Designing a minibinder against a Streptomyces SnoaL-like domain-containing protein

Target sequence: MNTDPRRPGALTRQAVDELIDRALAALAPWNEPDALLRLLSRRGLVVHLPHRDLRGPGAVRAWAHEFVRTRELRCRPIGAPEITLTSPLHAGVLLDVGWAVTPRGGRAPEAERHARVELSLVLDGDRPVIRTCAVHPVTKPRAVEDAAPGAGEKPTTHTSL

Starting binder: MSKDYKELIKELEKRFEGFVKKKIERVKEYKKTKNDKEAKDELQNLKYEAEDLLKYYEERIKE

Folding the sequences together gives this model.
């Protein structure tokens, strides 16, 4: 194993990319709770979900096992992650995802929803892991009613010519 | 490590200051938008990240 416990390496962009890819692969679809749990930090672990917070490995593990037992999550990236190496040991990641939940025994998946995910990553020894994760549903994206004038005719507002 | 202690101290000062500034700005942004839970967790994350960095640089000074 490691014979030099006092010489940590530094987190690289490649290692961050690989961790993100492993996390996304574990969620496409998520059928094995341990596939994701193995990527998580033990110290300082926080997951902010839209309707609950999970703090610490025990809470996250319990939630993951129950979730996977009763539901299937499919998660796909939207665009590329934004990665910032904030120190030799840490990175921040901003990633947009589409996610869809299917209850087990259900007939159809729920509609896919868009979320913005913020990750805090740390190099733990020589293992990159996720320390924090916050999931922010994207409920009002942009004013798309928008930019390009066009055919979309509301009666009063754009008849002024 | 081929750097002397003066180079390591300078690197620590620069990276630690930048790191702390970014985290403080994130906390301020979360507080401004009423995301108090995220602000609290960012502060805890800052504590752990600072501890990780101090240990990292302490080991490099010994080299």
């Amino acid at each position: 194993m490691n014979t030099d416990p006092r010489r940590p390496g530094a987190l690289t962009r490649q290692a961050v990319d690989e961790l993100i890819d492993r996390a996304l692969a574990a969620l496409a679809p998520w059928n094995e709770p341990d596939a994701l749990l193995r990527l998580l930090s033990r110290r300082g672990l926080v997951v902010h979900l839209p309707h609950r917070d999970l703090r610490g490995p025990g809470a996250v593990r319990a939630w993951a096992h129950e979730f996977v037992r009763t539901r299937e999550l499919r998660c796909r990236p939207i665009g590329a992650p934004e990665i910032t190496l904030t120190s030799p040991l840490h990175a921040g990641v901003l990633l947009d995802v589409g996610w869809a939940v299917t209850p087990r025994g259900g007939r159809a998946p729920e509609a896919e929803r868009h979320a913005r995910v913020e990750l805090s990553l740390v190099l733990d020894g020589d293992r990159p892991v996720i320390r924090t994760c916050a999931v922010h549903p994207v409920t009002k994206p942009r004013a798309v009613e928008d930019a390009a004038p066009g055919a979309g005719e509301k009666p009063t507002t754009h008849t002024s010519l | 490590m081929s750097k002397d202690y003066k180079e390591l101290i300078k690197e620590l000062e620069k990276r630690f200051e930048g790191f702390v500034k970014k985290k403080i700005e994130r906390v301020k942004e979360y507080k401004k938008t009423k995301n108090d839970k995220e602000a609290k967790d960012e502060l805890q994350n800052l504590k752990y990240e600072a501890e990780d960095l101090l240990k990292y640089y302490e080991e490099r000074i010994k080299e």

Every structure here is computed, and every effect on binding is a prediction drawn from the modelled interface, not a measurement.

The first variant carries Glu49Asp, in the binder's second helix. The predicted verdict is a gain. Glu49 only packs against the target's His90. Aspartate, one methylene shorter, keeps that contact, adds a hydrogen bond to His90 and forms a salt bridge with the target's Arg131. The charge is unchanged, so the benefit probably comes from where the carboxylate sits. Binder Phe19 and Asn45 also gain contacts, and this variant becomes the incumbent, the design on which further mutations are made.

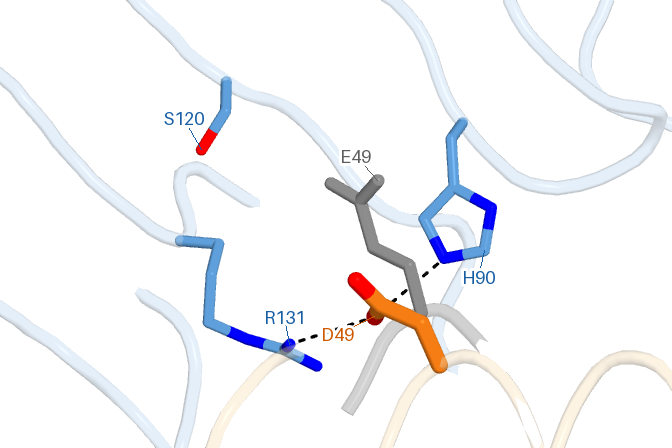
Glu49Asp near target His90, Ser120 and Arg131, with the old side chain gray, the new one orange and target residues blue. Dashes in these pictures mark polar contacts in a single prediction; the discussion ignores those that don't recur across predictions.

Here is what Gly18Asn, Glu38Phe and Glu63Gln together do to the binder: they lower its predicted affinity. Phe38 packs on target His48 and removes a negative charge from beside target Asp53, which looks favorable. However, Gln63 gives up the terminal glutamate's salt bridge to target Arg7, and several binder contacts with target Arg55 and Arg131 disappear. Position 18 makes no steady contact either way. These losses may outweigh the new packing, but no single mutation can be blamed.

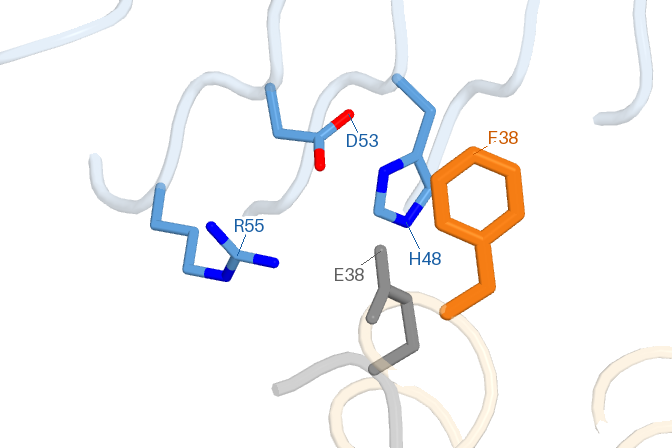
Glu38Phe with target His48, Asp53 and Arg55.

Binding under Asp41Trp and Tyr56Met is predicted to be severely impaired. In the incumbent, Asp41 packs on target Val46 and forms a salt bridge with Arg55, while Tyr56, farther along the second helix, rests on the target loop residues Pro88 and Leu89. The variant has no reliable modelled placement, so its contacts cannot be read. Removing a charge pair and an aromatic ring together plausibly costs the helix its anchoring.

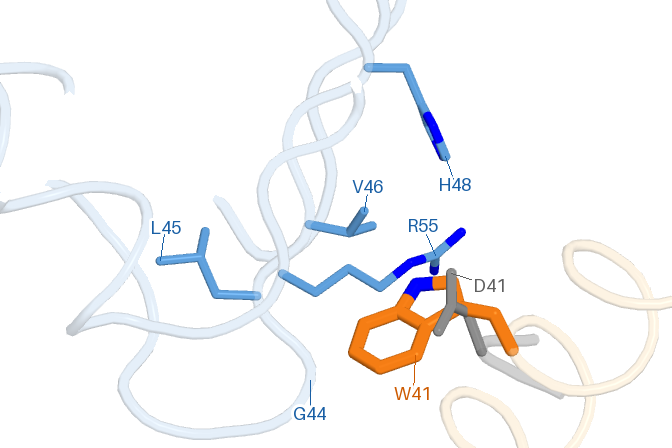
Asp41Trp with target Gly44, Leu45, Val46, His48 and Arg55.

Engineered into the incumbent, Glu51Tyr and Glu63Tyr loosen predicted binding. Glu51 only grazes target Arg43, whereas Glu63 has its salt bridge to target Arg7. Neither tyrosine finds a steady partner. A large ring offers little without a surface to lie against, and the loss of acids near target arginines may explain the decline, despite some contacts gained elsewhere.

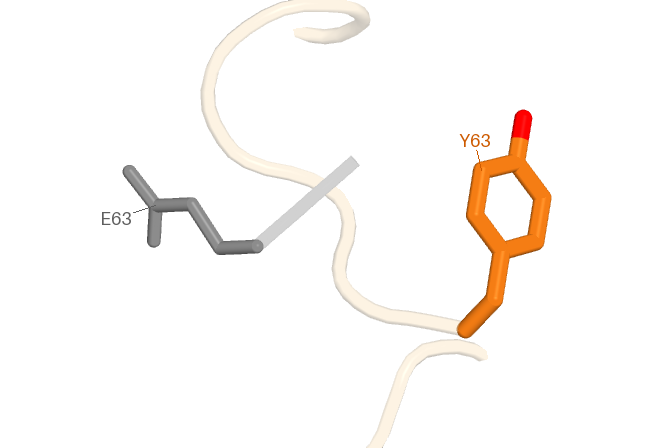
Glu63Tyr, with the old binder laid onto the new pose and no target residue close enough to be drawn.

Next come Lys37Glu, Tyr48Glu and Arg60Leu, and the computed verdict is a loss. Glu37 largely loses the lysine's packing on target Arg55. Glu48 gains a salt bridge to target Arg43 but gives up the tyrosine's contact with Gly44, from which binder Asn45 also detaches. Leu60 packs on target Arg7, relieving a like-charge encounter at the cost of a hydrogen bond to the Pro8 backbone. The new charge pair may not make up for the lost packing, though the mutations cannot be separated.

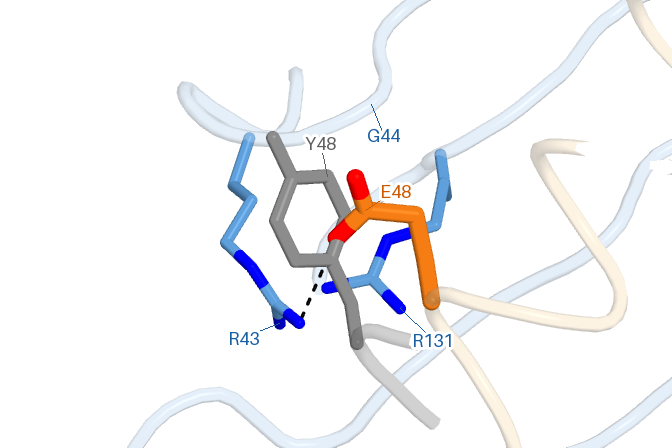
Tyr48Glu with target Arg43, Gly44 and Arg131.

Here is the expected effect of Leu53Met with Arg60His: lower affinity. Binder Leu53 sits against target Ser87, Leu89 and His90, and the longer methionine keeps these while reaching Pro88. His60 packs on target Arg7 but loses the hydrogen bond to the Pro8 backbone. Elsewhere, binder Phe19 leaves target His90 and binder Asn45 leaves target Gly44. A local gain in contact can evidently accompany a poorer overall fit.

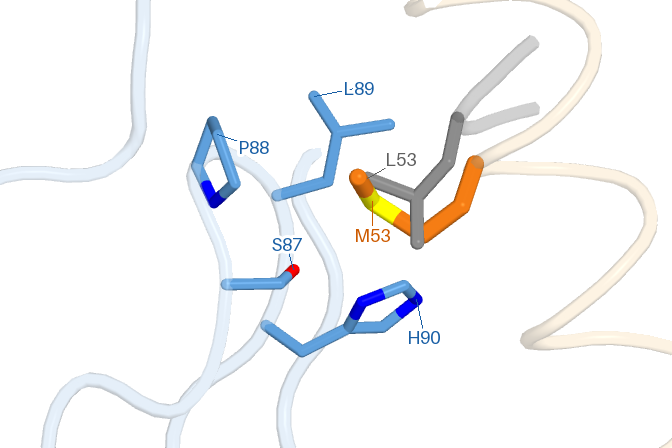
Leu53Met with target Ser87, Pro88, Leu89 and His90.

Under Lys37Val alone, predicted binding is essentially preserved. Both side chains pack on target Arg55, which suggests that this second-helix position needs neither the lysine's length nor its charge. With no clear advantage, the mutation is not adopted here.

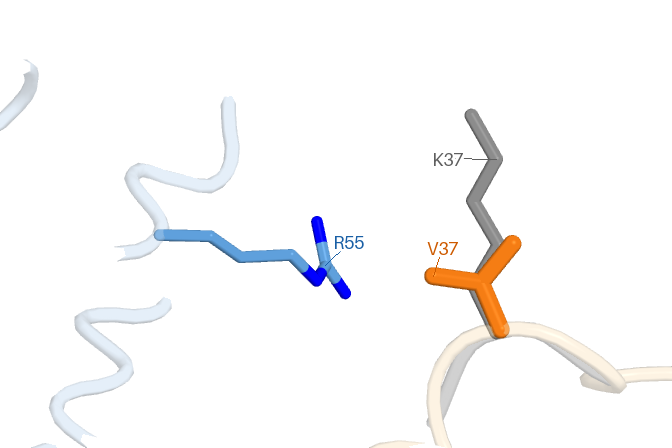
Lys37Val beside target Arg55.

Introduced into the incumbent, Arg15Thr and Glu38Tyr tighten modelled binding. Glu38 holds a negative charge near target Asp53. Tyrosine removes it and lies across the target strand residues His48, Ala134 and His136, a broader footprint than the earlier phenylalanine made. In the first helix, Thr15 keeps its packing on target Ser87 but loses the arginine's backbone hydrogen bonds. Binder Tyr30 gains a hydrogen bond to target Glu118, and binder Lys37 shifts from target Arg55 to a salt bridge with Asp53. The ring is an appealing explanation, but it is not tested alone. Both mutations are carried forward.

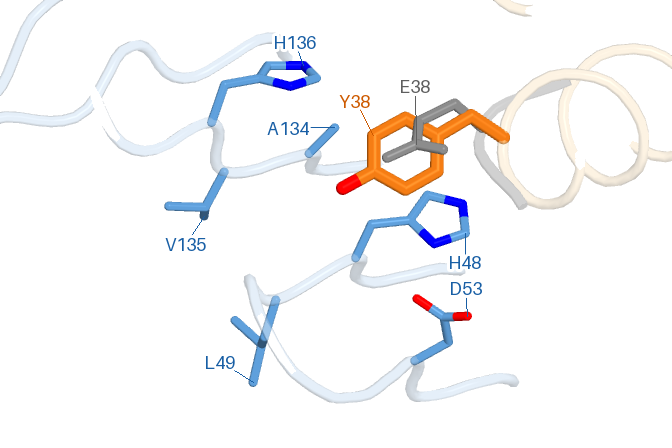
Glu38Tyr with target His48, Leu49, Asp53, Ala134, Val135 and His136, with the old binder laid onto the new pose.

The next variant combines Glu29Arg, Lys37Val and Arg60Leu. Its predicted verdict is a gain. Glu29, in the first helix, has no steady partner, but arginine there forms a salt bridge with target Glu118. Val37 surrenders the bridge to target Asp53 and only brushes the surface. Leu60 keeps its packing on target Arg7 without placing a positive charge beside it. Better charge matching is a reasonable inference, although Arg60Leu has also appeared in a variant that fared worse. All three mutations join the incumbent.

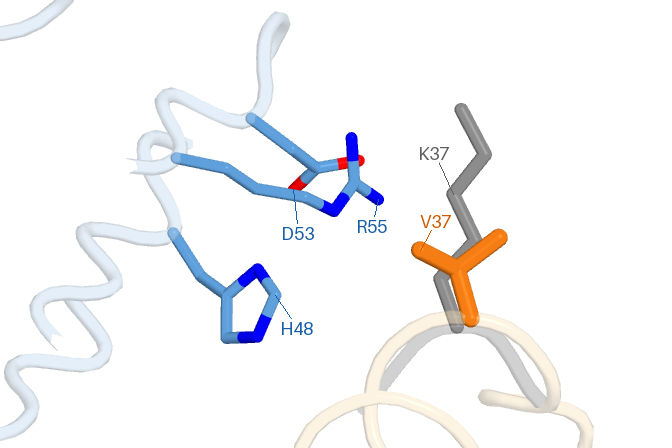
Lys37Val with target His48, Asp53 and Arg55.

Here is what Tyr38Ala and Tyr56Ala do to the binder: they sharply lower its predicted affinity. Ala38 still touches target His48 but cannot reach Ala134 or His136. Ala56 loses target Pro88 and scarcely meets Leu89. The hydrogen bond from binder Tyr30 to target Glu118 goes too. A methyl group cannot cover the area of a ring, so the tyrosines appear to be important as a pair, though their separate shares are unknown.

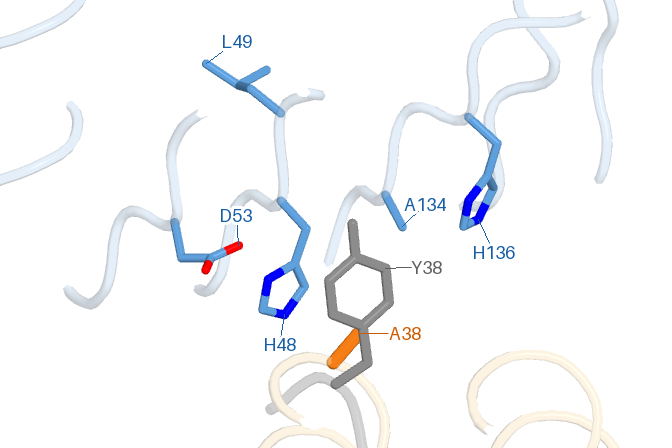
Tyr38Ala with target His48, Leu49, Asp53, Ala134 and His136.

With Val37Lys and Asp49Glu, which restore two starting residues, computed binding is impaired. Lys37 regains its salt bridge to target Asp53, while Glu49 keeps its packing on target His90 but loses the bridge to Arg131. Binder Phe19 and Lys22 also come away from target Thr86. Salt bridges seem not to be interchangeable, and the earlier single mutations point to position 49 as the likelier cause.

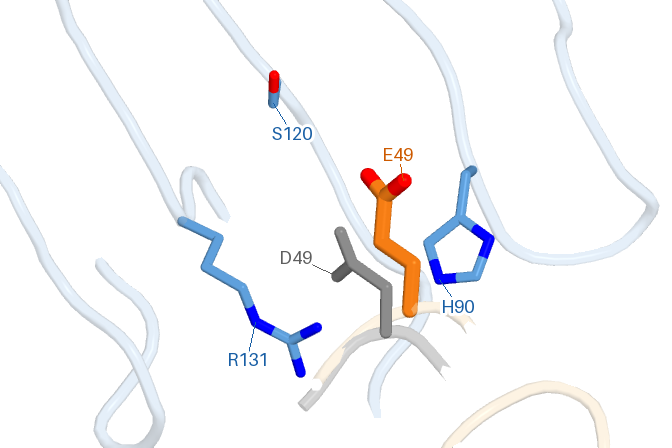
Asp49Glu with target His90, Ser120 and Arg131.

Built into the incumbent, Tyr38Leu and Leu60Glu are predicted to loosen binding. Leucine at 38, like alanine, reaches only target His48, so hydrophobicity alone does not reproduce the tyrosine's coverage. Glu60 might seem a natural partner for target Arg7, yet it makes only a glancing contact and no salt bridge. Both positions lose packing, which probably accounts for the result.

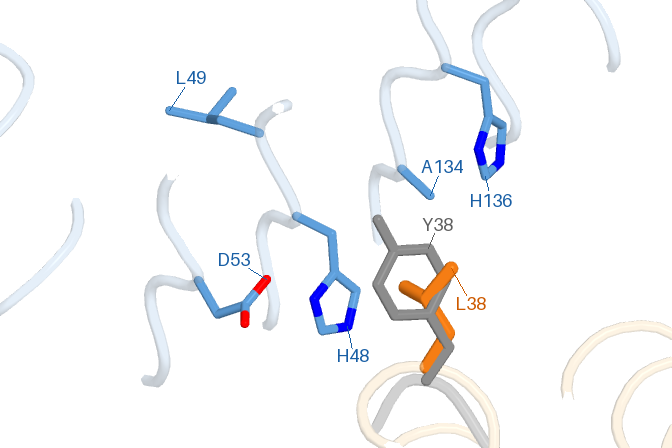
Tyr38Leu with target His48, Leu49, Asp53, Ala134 and His136.

Now take Glu7Ala and Leu12Met, both in the first helix. The computed verdict is a gain. Neither position touches the target steadily before or after, and the only contact change is that binder Lys22 leaves target Thr86. The contacts therefore do not explain the result. Alanine favors helices, and an effect on the binder's own fold is conceivable, but that is conjecture. This variant becomes the incumbent.

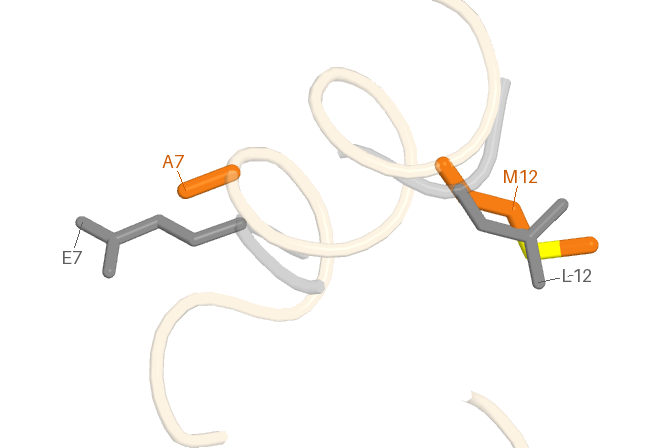
Glu7Ala and Leu12Met, with no target residue close enough to be drawn.

Here is the modelled effect of Tyr38Trp, Leu53His and Tyr56Arg: affinity falls. Trp38 keeps the tyrosine's contacts and adds a hydrogen bond to target Asp53. His53 hydrogen-bonds to target Ser87, and Arg56 bonds to the target's Gly9 backbone while still packing on Pro88 and Leu89. Meanwhile, binder Phe19 loses target Thr86 and binder Leu60 loses target Arg7. Polar groups must shed water to enter an interface, and the new bonds may not repay that cost around the target's fairly nonpolar loop. The tryptophan's own effect remains unresolved.

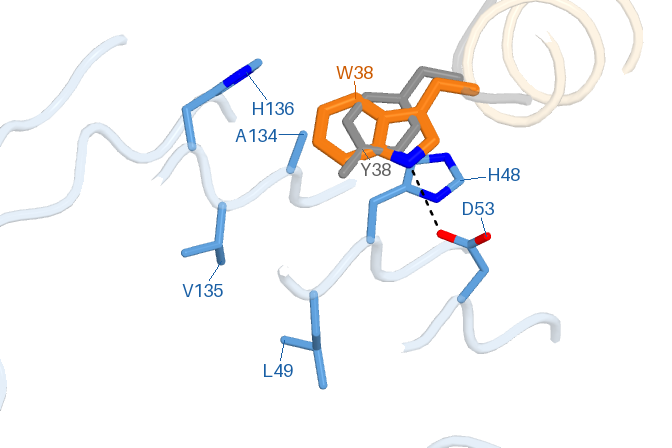
Tyr38Trp with target His48, Leu49, Asp53, Ala134, Val135 and His136.

Under Asp49Glu by itself, predicted binding is impaired. Glutamate again packs on target His90 without bridging to Arg131. Some neighbors gain contacts, but binder Phe19 leaves target His90 and binder Asn45 loses its hydrogen bond to the target's Gly44 backbone. This isolated reversal mirrors the first variant and supports the inference that the shorter acid fits this site better.

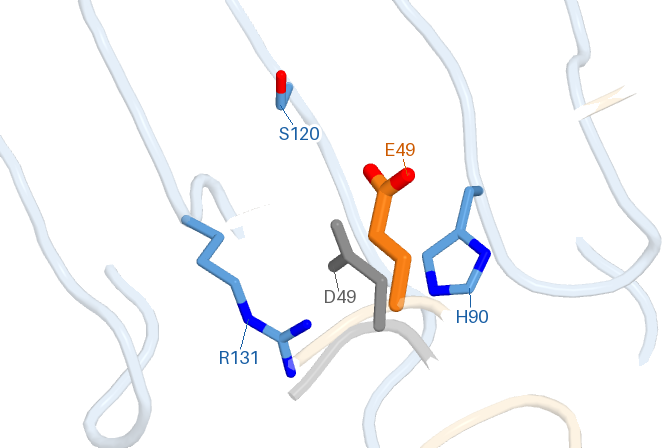
Asp49Glu beside target His90, Ser120 and Arg131.

Added to the incumbent, Phe19Tyr and Lys34Tyr loosen predicted binding. Tyr19 packs on target Thr86 and His90 just as phenylalanine does. Tyr34, in the loop between the binder's helices, makes a new hydrogen bond to target Glu118 and packs on His136, where lysine had no steady contact. With contacts gained and none lost, the interface offers no clear explanation, and neither mutation is kept.

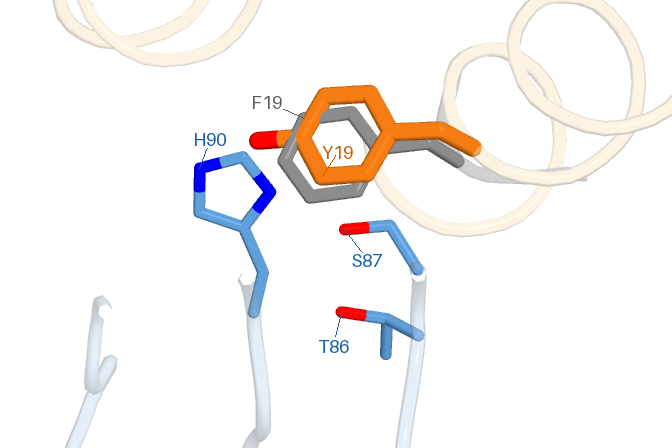
Phe19Tyr with target Thr86, Ser87 and His90.

The best design overall carries Glu7Ala, Leu12Met, Arg15Thr, Glu29Arg, Lys37Val, Glu38Tyr, Glu49Asp and Arg60Leu. It is predicted to bind far better than the starting binder, with a confidently modelled interface.

Final binder: MSKDYKALIKEMEKTFEGFVKKKIERVKRYKKTKNDVYAKDELQNLKYDAEDLLKYYEELIKE

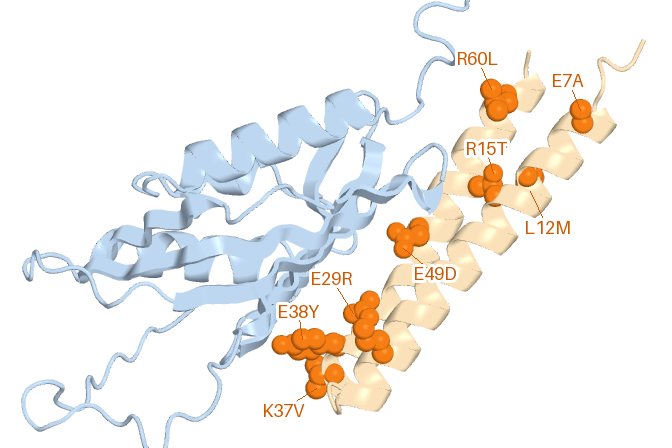
The whole final complex, with the target pale blue, the binder pale orange and side chains that differ from the start shown as orange spheres.

The predictions favor a binder whose second helix pairs broad packing with well-placed acids. The clearest preference is aspartate at binder position 49, against target His90 and Arg131. Binder Asp41 pairs with target Arg55, Glu51 with target Arg43, and Asp52 with target Arg43 and Arg131. Among the packing residues, the favored arrangement puts Tyr38 across target His48, Ala134 and His136, Tyr48 on target Arg43 and Gly44, and Leu53 and Tyr56 against the target stretch from Ser87 to His90. Leu60 offers an uncharged surface to target Arg7, while position 37 tolerates lysine or valine.

From the first helix, the predictions favor Phe19 against target Thr86 and His90, with Arg26, Arg29 and Tyr30 supplying positive charge and hydrogen bonding around target Glu118. Most of these preferences rest on grouped mutations or modelled contacts, so they are less certain than the one at position 49. The changes to avoid, on these predictions, are lengthening that aspartate, shrinking the tyrosines at 38 and 56, putting a bulky ring in place of Asp41, and trading nonpolar packing for polar contacts simply because they add hydrogen bonds.